How does a small protein grip a surface that is partly greasy, partly bare backbone and partly charged? The site here, on a diguanylate cyclase from Mycolicibacterium, is all three. Nonpolar side chains from a helix and a sheet need covering, a strand edge offers backbone hydrogen bonds, and acidic residues lie nearby. Every structure and outcome below is a model's prediction, with no experiment behind it.

The target sequence: MTLLHGLTALPVLEWMDVPVLGLARDGTIVFANWAFADMLGHTPELVLTLTYPEIFGPVTDGRSPIAAMQDNADHVVQLAHLDGTAVQAKVGGTLVVAEDELALTSFDDITEQFWVEEL

The starting binder, a 92-residue minibinder: SSVLNIEVPVESKDEMSEVILEFLLDVLIDRVFRNNRLSDEEVDRKERELEDMIEYYEEGGPSPRELAILRRYWIEFRRLRRRRRRRRRRRR

Backbone model:
């Protein structure tokens, strides 16, 4: 939150119902809008207390969380919901700004579509 | 991957805000029109939300440059919506 504080586009980022997550260079979660948090059964404040592995699982090949997110563009990932179930989300593109100080990624929750087609 | 990863060198908070706004609006356009999952009513609601953002900026909001960005995306949104309407047939 602090990195984005005072930006004139912040109300748009918060207001959109598209799930968006922000990562710092070290993989720390520094932003989540209401849509991202709601997708996982959390509040934005609670998401900010979580770590990348708690939501996405560990990165097992030595990539940074930002690099892993960039590599997952247009792929489906599983996210940990508060109730212990998995959310299936298609990863959007990642915007990296301020010399990798911030990476913003959008998501598309496809859990309902995923389960309908898995028969 | 065909999905766009973007790295942008920015020198100020104003530039960062503009880049973030363009990213979000690109995502909005893609979400509404790429997969065609939204109903006509949901697309109408998204258009009204974009119009509300423009109105907020017009009433002395924080950035004339961001208002110009919003207006460009609103024009594109309406163009894509007209194209979507022509492609969607309700009767045969």
């Amino acid at each position: 939150m602090t990195l984005l504080h005072g930006l004139t586009a912040l109300p748009v980022l918060e207001w959109m119902d598209v799930p968006v997550l922000g990562l710092a260079r070290d993989g720390t979660i520094v932003f989540a809008n209401w849509a991202f948090a709601d997708m996982l059964g959390h509040t934005p404040e609670l998401v900010l207390t979580l770590t990348y592995p708690e939501i996405f699982g560990p990165v097992t090949d030595g990539r940074s969380p930002i690099a892993a997110m960039q590599d997952n563009a247009d792929h489906v990932v599983q996210l940990a919901h508060l109730d212990g179930t998995a959310v299936q989300a298609k990863v959007g593109g990642t915007l990296v700004v301020a010399e990798d100080e911030l990476a913003l990624t959008s998501f598309d929750d496809i859990t309902e579509q995923f389960w309908v087609e898995e028969l | 991957s065909s999905v766009l990863n973007i790295e942008v060198p920015v020198e100020s908070k104003d530039e960062m805000s503009e880049v973030i706004l363009e990213f979000l609006l690109d995502v909005l356009i893609d979400r509404v029109f790429r997969n065609n999952r939204l109903s006509d009513e949901e697309v109408d609601r998204k258009e009204r939300e974009l119009e509300d953002m423009i109105e907020y900026y017009e009433e002395g909001g924080p950035s004339p440059r961001e208002l110009a960005i919003l207006r460009r995306y609103w024009i594109e949104f309406r163009r894509l919506r007209r194209r979507r309407r022509r492609r969607r047939r309700r009767r045969r």

The binder pairs a short strand with target residues T94 to V96 and lays its first helix across the nonpolar patch, with the second and third helices adding contacts. Substitutions are always in the binder. Each mutant is built on, and compared with, the best design so far, called the reference.

We begin with V8M + F23M + R37Q. Binder V8 pairs its backbone with target V96, F23 in the first helix rests on target G93, L95 and L104, and the loop residue R37 forms a salt bridge with target D108. The mutant underperforms in silico. M8 adds contacts with target L95, V97 and A98, but M23 only grazes the sheet and Q37 loses the salt bridge. Losing the aromatic ring may outweigh the gains, though the substitutions cannot be separated.

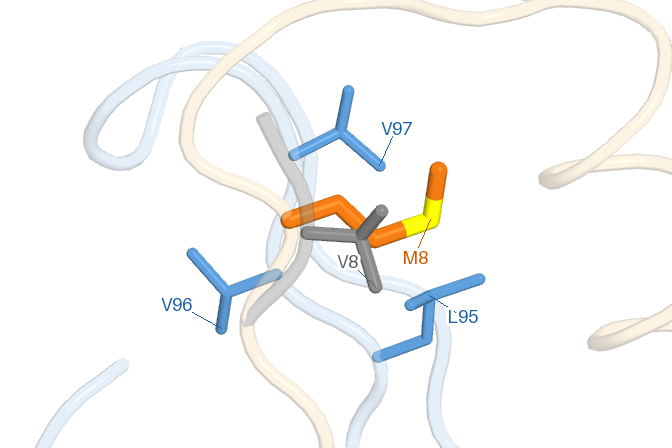
V8M beside target L95, V96 and V97, with the old side chain gray, the new one orange and target residues blue. Dashes in these pictures mark polar contacts in a single prediction; the text counts only contacts that most of the models share.

In L28Y + R31M + E66Q, binder L28 starts out against target M16, R31 binds target D108 and the backbone of F107, and E66 hydrogen-bonds to target T8. The prediction is about level with the reference. Y28 and M31 both reach target V18, and Q66 keeps the bond to T8. New nonpolar contact may offset the arginine's lost polar ones.

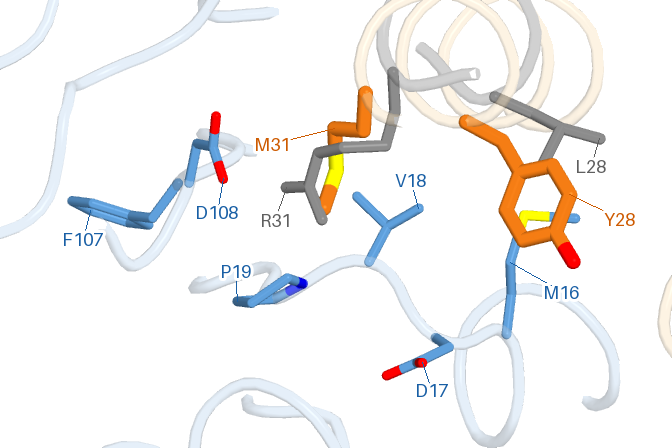
R31M and L28Y with target M16, D17, V18, P19, F107 and D108.

F23W alone alters the ring that lies on target G93, L95 and L104. This mutant comes out ahead in the prediction and becomes the reference. Tryptophan keeps target L95 and L104, leaves G93, and extends to V20, T105 and S106. Its larger, rigid ring probably covers more of the sheet, which also fits the poor contact made by the slimmer methionine.

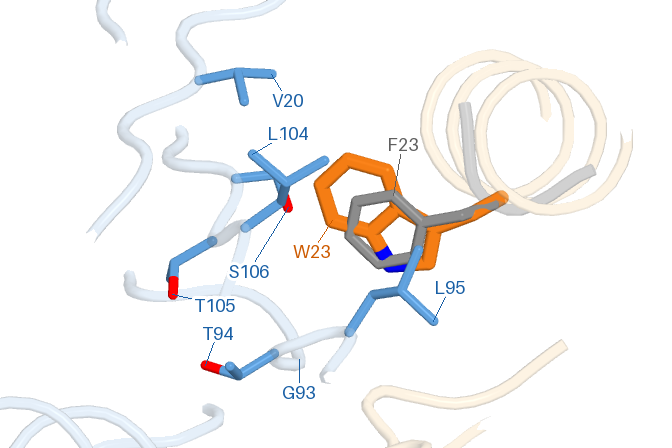
F23W among target V20, G93, L95, L104, T105 and S106.

Next is I6Q + E7T + N36P. In the binder's strand, I6 pairs with target T94 and V96 and touches L95, while E7 lies on target V96 near the like charge of D100. Binder N36, in a loop, has no lasting contact. The mutant ties with the reference in silico. Q6 keeps the pairing but loses target L95, T7 stays on V96 without the charge, and P36 makes no steady contact. Small gains and losses could be cancelling.

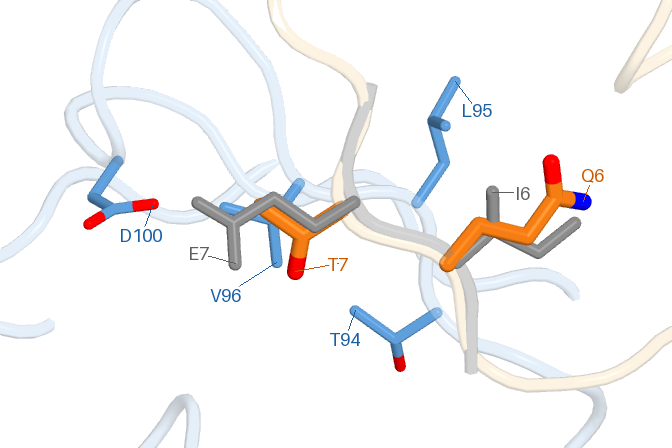
I6Q and E7T beside target T94, L95, V96 and D100.

R37Y replaces a loop arginine that, in the current reference, only brushes target Q113. The predicted standing hardly moves. Tyrosine hydrogen-bonds to target D108 and leans on Q113, but contacts at this rim may be too exposed to count for much.

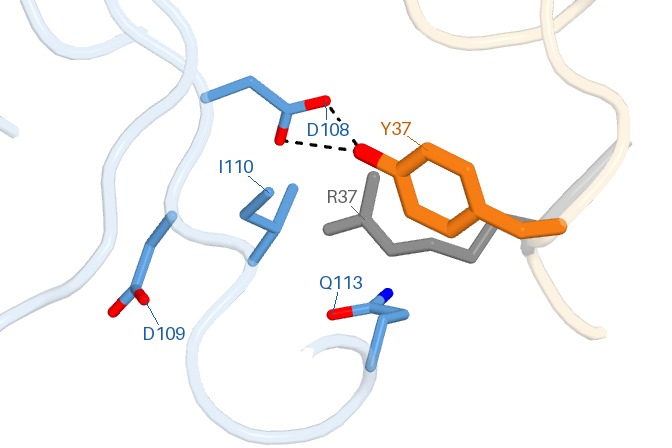
R37Y near target D108, D109, I110 and Q113.

I6Q by itself tests the strand residue that pairs with target T94 and V96 and touches L95. It comes out even in the prediction. The side-chain contact disappears while the pairing survives, suggesting that the backbone does most of the work here.

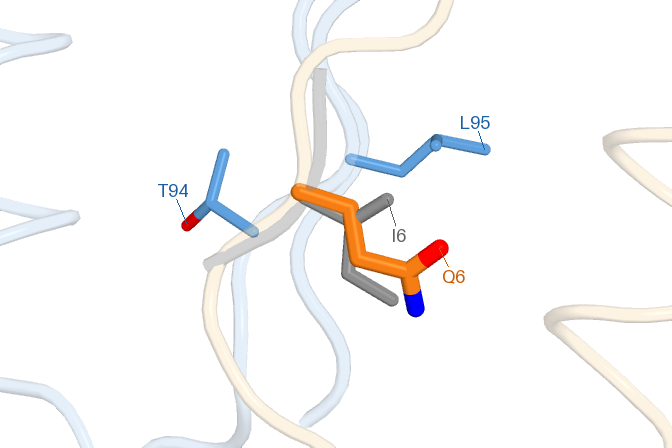
I6Q beside target T94 and L95.

D14E lengthens an acidic side chain in the first helix that has no steady target contact. Nothing much changes in silico. Glutamate keeps the charge and likewise finds no partner.

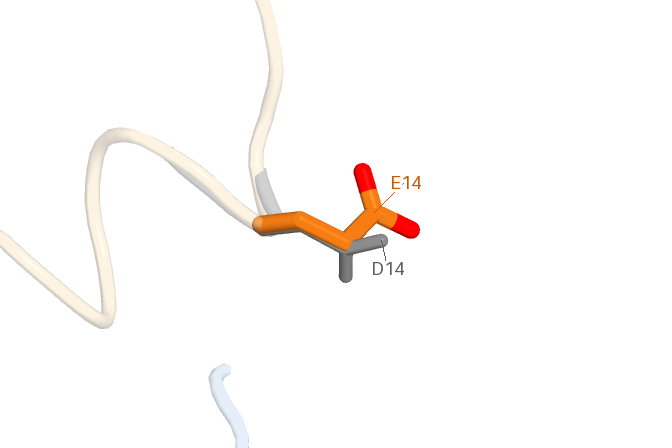
D14E, with no target residue close enough to draw.

Now consider E7T + P9H + E49T. Binder E7 lies on target V96 near D100, the loop residue P9 makes no stable contact, and E49 in the second helix touches target M16 and hydrogen-bonds to the backbone of D17. The mutant outperforms the reference in silico, and all three substitutions are carried forward with F23W. T7 keeps target V96, H9 has no steady partner, and T49 keeps target M16 but loses the hydrogen bond. Elsewhere, binder M16 gains target A98. Removing negative charge near target D100 and D17 may help, but E7T was part of an earlier tie, and no single substitution can be credited.

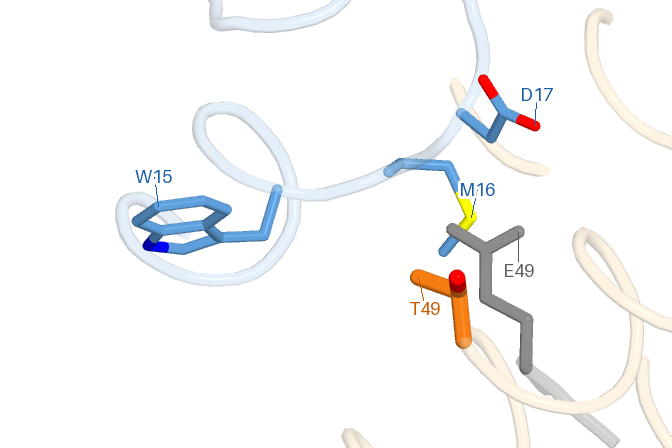
E49T beside target W15, M16 and D17.

R37Y returns on this background, where the arginine both touches and hydrogen-bonds to target Q113. The two designs run level in the prediction. Tyrosine keeps the contact without the bond, so that bond seems dispensable.

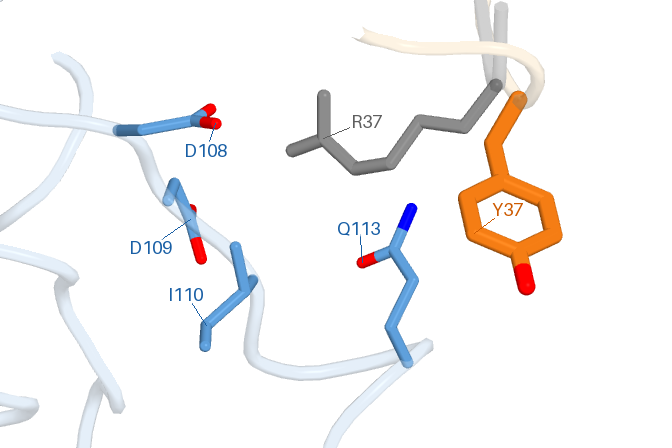
R37Y with target D108, D109, I110 and Q113.

I6Q is also repeated, with the isoleucine still paired to target T94 and V96 and touching L95. In silico, it is a draw. The pairing holds, and binder V8 picks up the L95 contact that Q6 gives up, perhaps compensating.

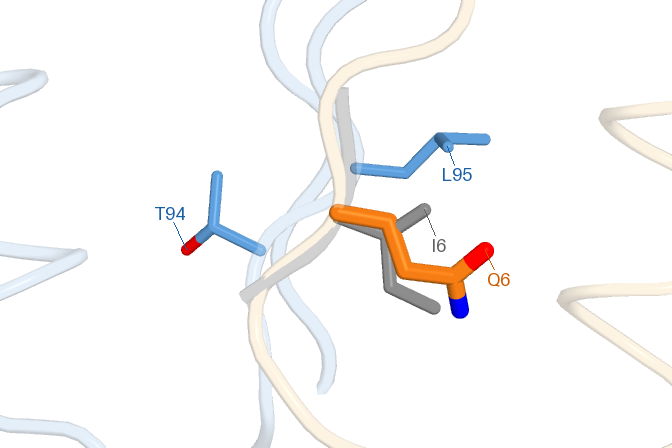
I6Q next to target T94 and L95.

V8I enlarges a strand residue whose only contact is backbone pairing with target V96. The mutant is neither ahead nor behind in the prediction. Isoleucine keeps the pairing and reaches target L95, which may gain little because binder I6, V19 and W23 already cover it.

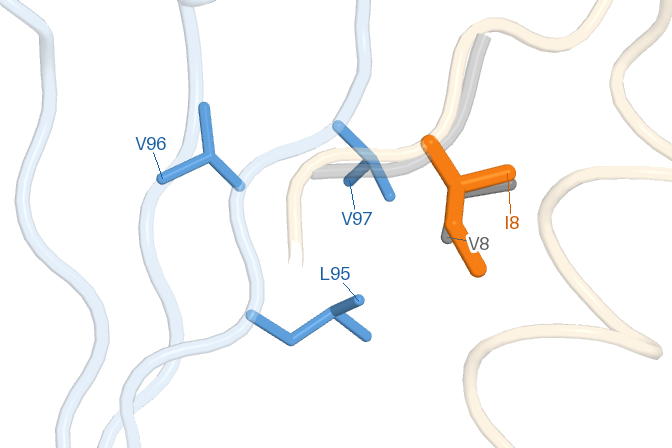
V8I beside target L95, V96 and V97.

S17F changes a first-helix serine that touches target L7 and hydrogen-bonds to the T8 side chain and the backbone of T8 and A9. This mutant comes out behind in the prediction. Phenylalanine contacts target G6, L7, A9 and L10 but cannot make those bonds, and binder K13 and M16 lose their hold on the same loop. The likely lesson is that a small hydroxyl side chain seats this loop, whereas a ring displaces it.

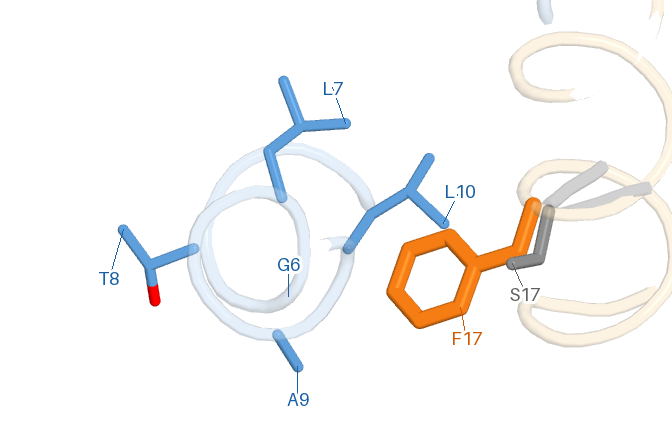
S17F against target G6, L7, T8, A9 and L10.

In T7F + S17Y + L24N, binder T7 starts on target V96, S17 holds target L7, T8 and A9, and L24 in the first helix nestles among target V12, L13, M16 and V18. The combination underperforms in silico. F7 stays on V96. Y17 bonds to the backbone of target G6, but the serine's bonds are gone and binder K13 again lets go. N24 loses target V12 and V18 and puts an amide in greasy surroundings. Position 17 is a suspect, given S17F, but position 24 could contribute too.

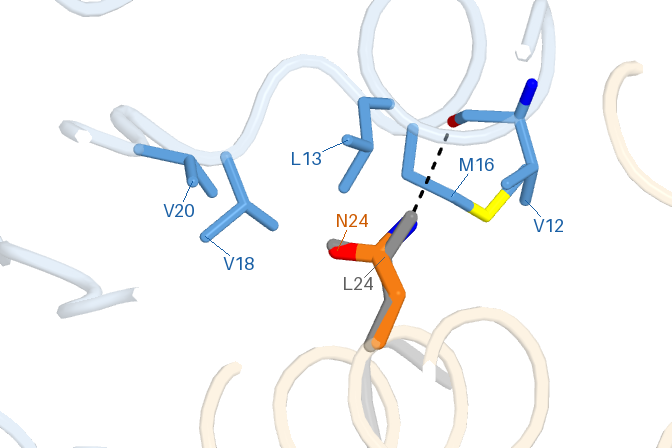
L24N among target V12, L13, M16, V18 and V20.

R84W alters a third-helix residue with no regular target contact. The prediction is essentially unchanged. Tryptophan also stays clear of the target, so its ring has nothing there to cover.

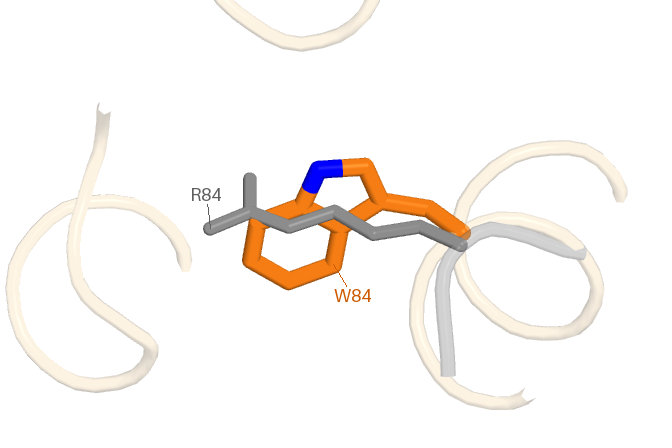
R84W, with no target residue within drawing range.

Take V3T + L28Q + Y57F. Binder V3, in the N-terminal loop, touches target D74, L28 covers target M16 and V18, and Y57 in the second helix touches target V12 and hydrogen-bonds to the backbone of T8. In the prediction, the mutant falls behind. T3 keeps its contact, Q28 keeps its neighbours and adds a bond to target D17, and F57 retains V12 but loses the bond to T8. The missing hydroxyl or the amide on a nonpolar patch could be responsible; neither is isolated.

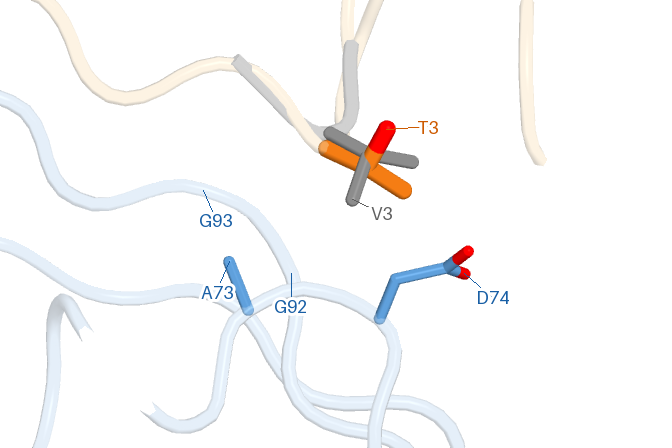
V3T near target A73, D74, G92 and G93.

V8I + D14E + D26A combines the strand position paired with target V96 and two first-helix aspartates that lack steady contacts. It performs on a par with the reference in silico. I8 again reaches target L95, while E14 and A26 stay off the interface. Losing an acidic residue evidently does not guarantee a gain.

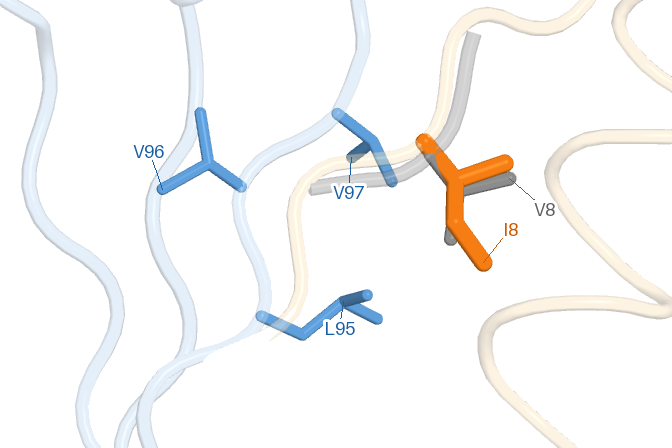
V8I with target L95, V96 and V97.

T7Y swaps the strand threonine lying on target V96. The result is a tie in the prediction. Tyrosine touches the same valine and finds no further partner, so its extra bulk appears to go unused.

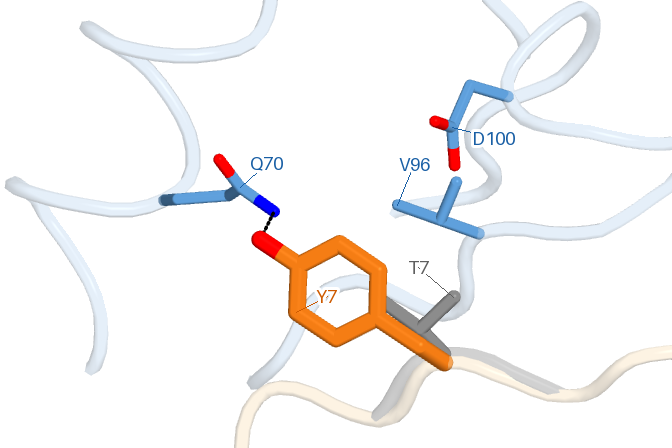
T7Y near target Q70, V96 and D100.

V3A trims the loop residue that touches target D74. The mutant holds even in silico. Alanine loses the contact, but binder L4 moves onto target A73 and D74, suggesting an adaptable chain end.

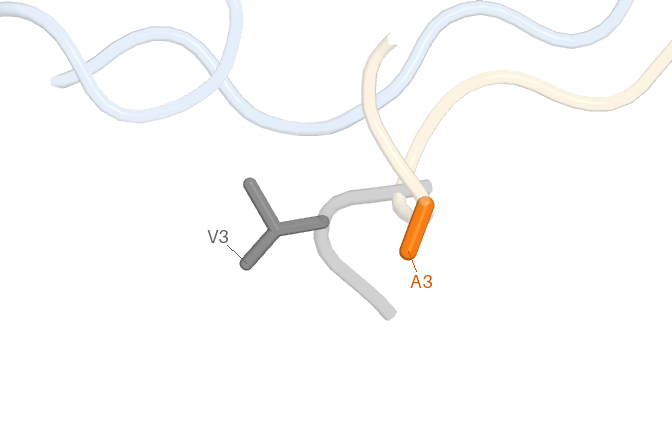
V3A, with the old binder laid onto the new pose and no target residue close enough to draw.

V27A shortens a first-helix residue resting on target S106. No real difference emerges in the prediction. Alanine only skims target V18 and S106, and binder R31 loses its bond to target F107, so both contacts seem secondary.

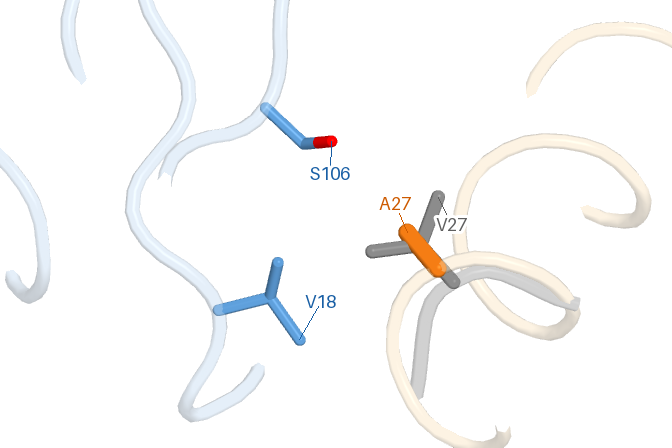
V27A beside target V18 and S106.

The overall best carries E7T + P9H + F23W + E49T. It far outperforms the starting binder in silico, and its interface is predicted with confidence.

Its sequence: SSVLNITVHVESKDEMSEVILEWLLDVLIDRVFRNNRLSDEEVDRKERTLEDMIEYYEEGGPSPRELAILRRYWIEFRRLRRRRRRRRRRRR

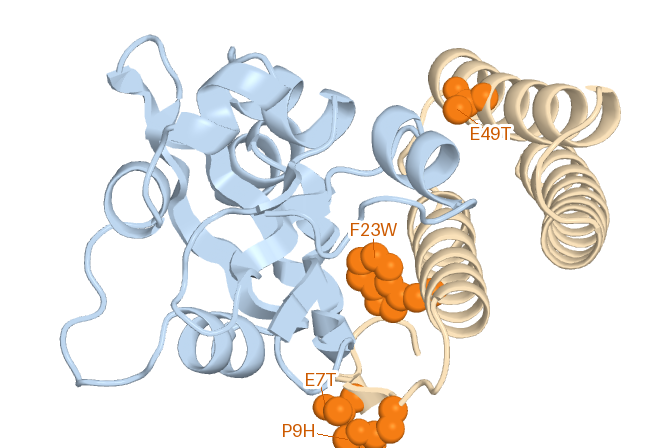
The final complex, with the target pale blue, the binder pale orange and the side chains that differ from the start as orange spheres.

What does this target want? The predictions favor a large aromatic side chain at binder position 23, with tryptophan spanning target V20, L95 and L104 to S106. They also favor serine at binder position 17, hydrogen-bonded to target T8 and A9, and disfavor bulky rings there. These two positions have the clearest evidence. Backbone pairing from binder positions 6 and 8 to target T94 and V96 persists through the substitutions tried, and the strand tolerates varied side chains.

More tentatively, since the evidence comes from combined substitutions, the predictions favor nonpolar bulk at binder positions 24 and 28 over target V12, L13, M16 and V18, and a tyrosine at 57 to bond with target T8. They lean toward uncharged residues at binder positions 7 and 49, near target D100 and D17, and away from polar amides on the greasy patch. The changes tried alone at binder positions 3, 14, 27, 37 and 84 offer little predicted benefit.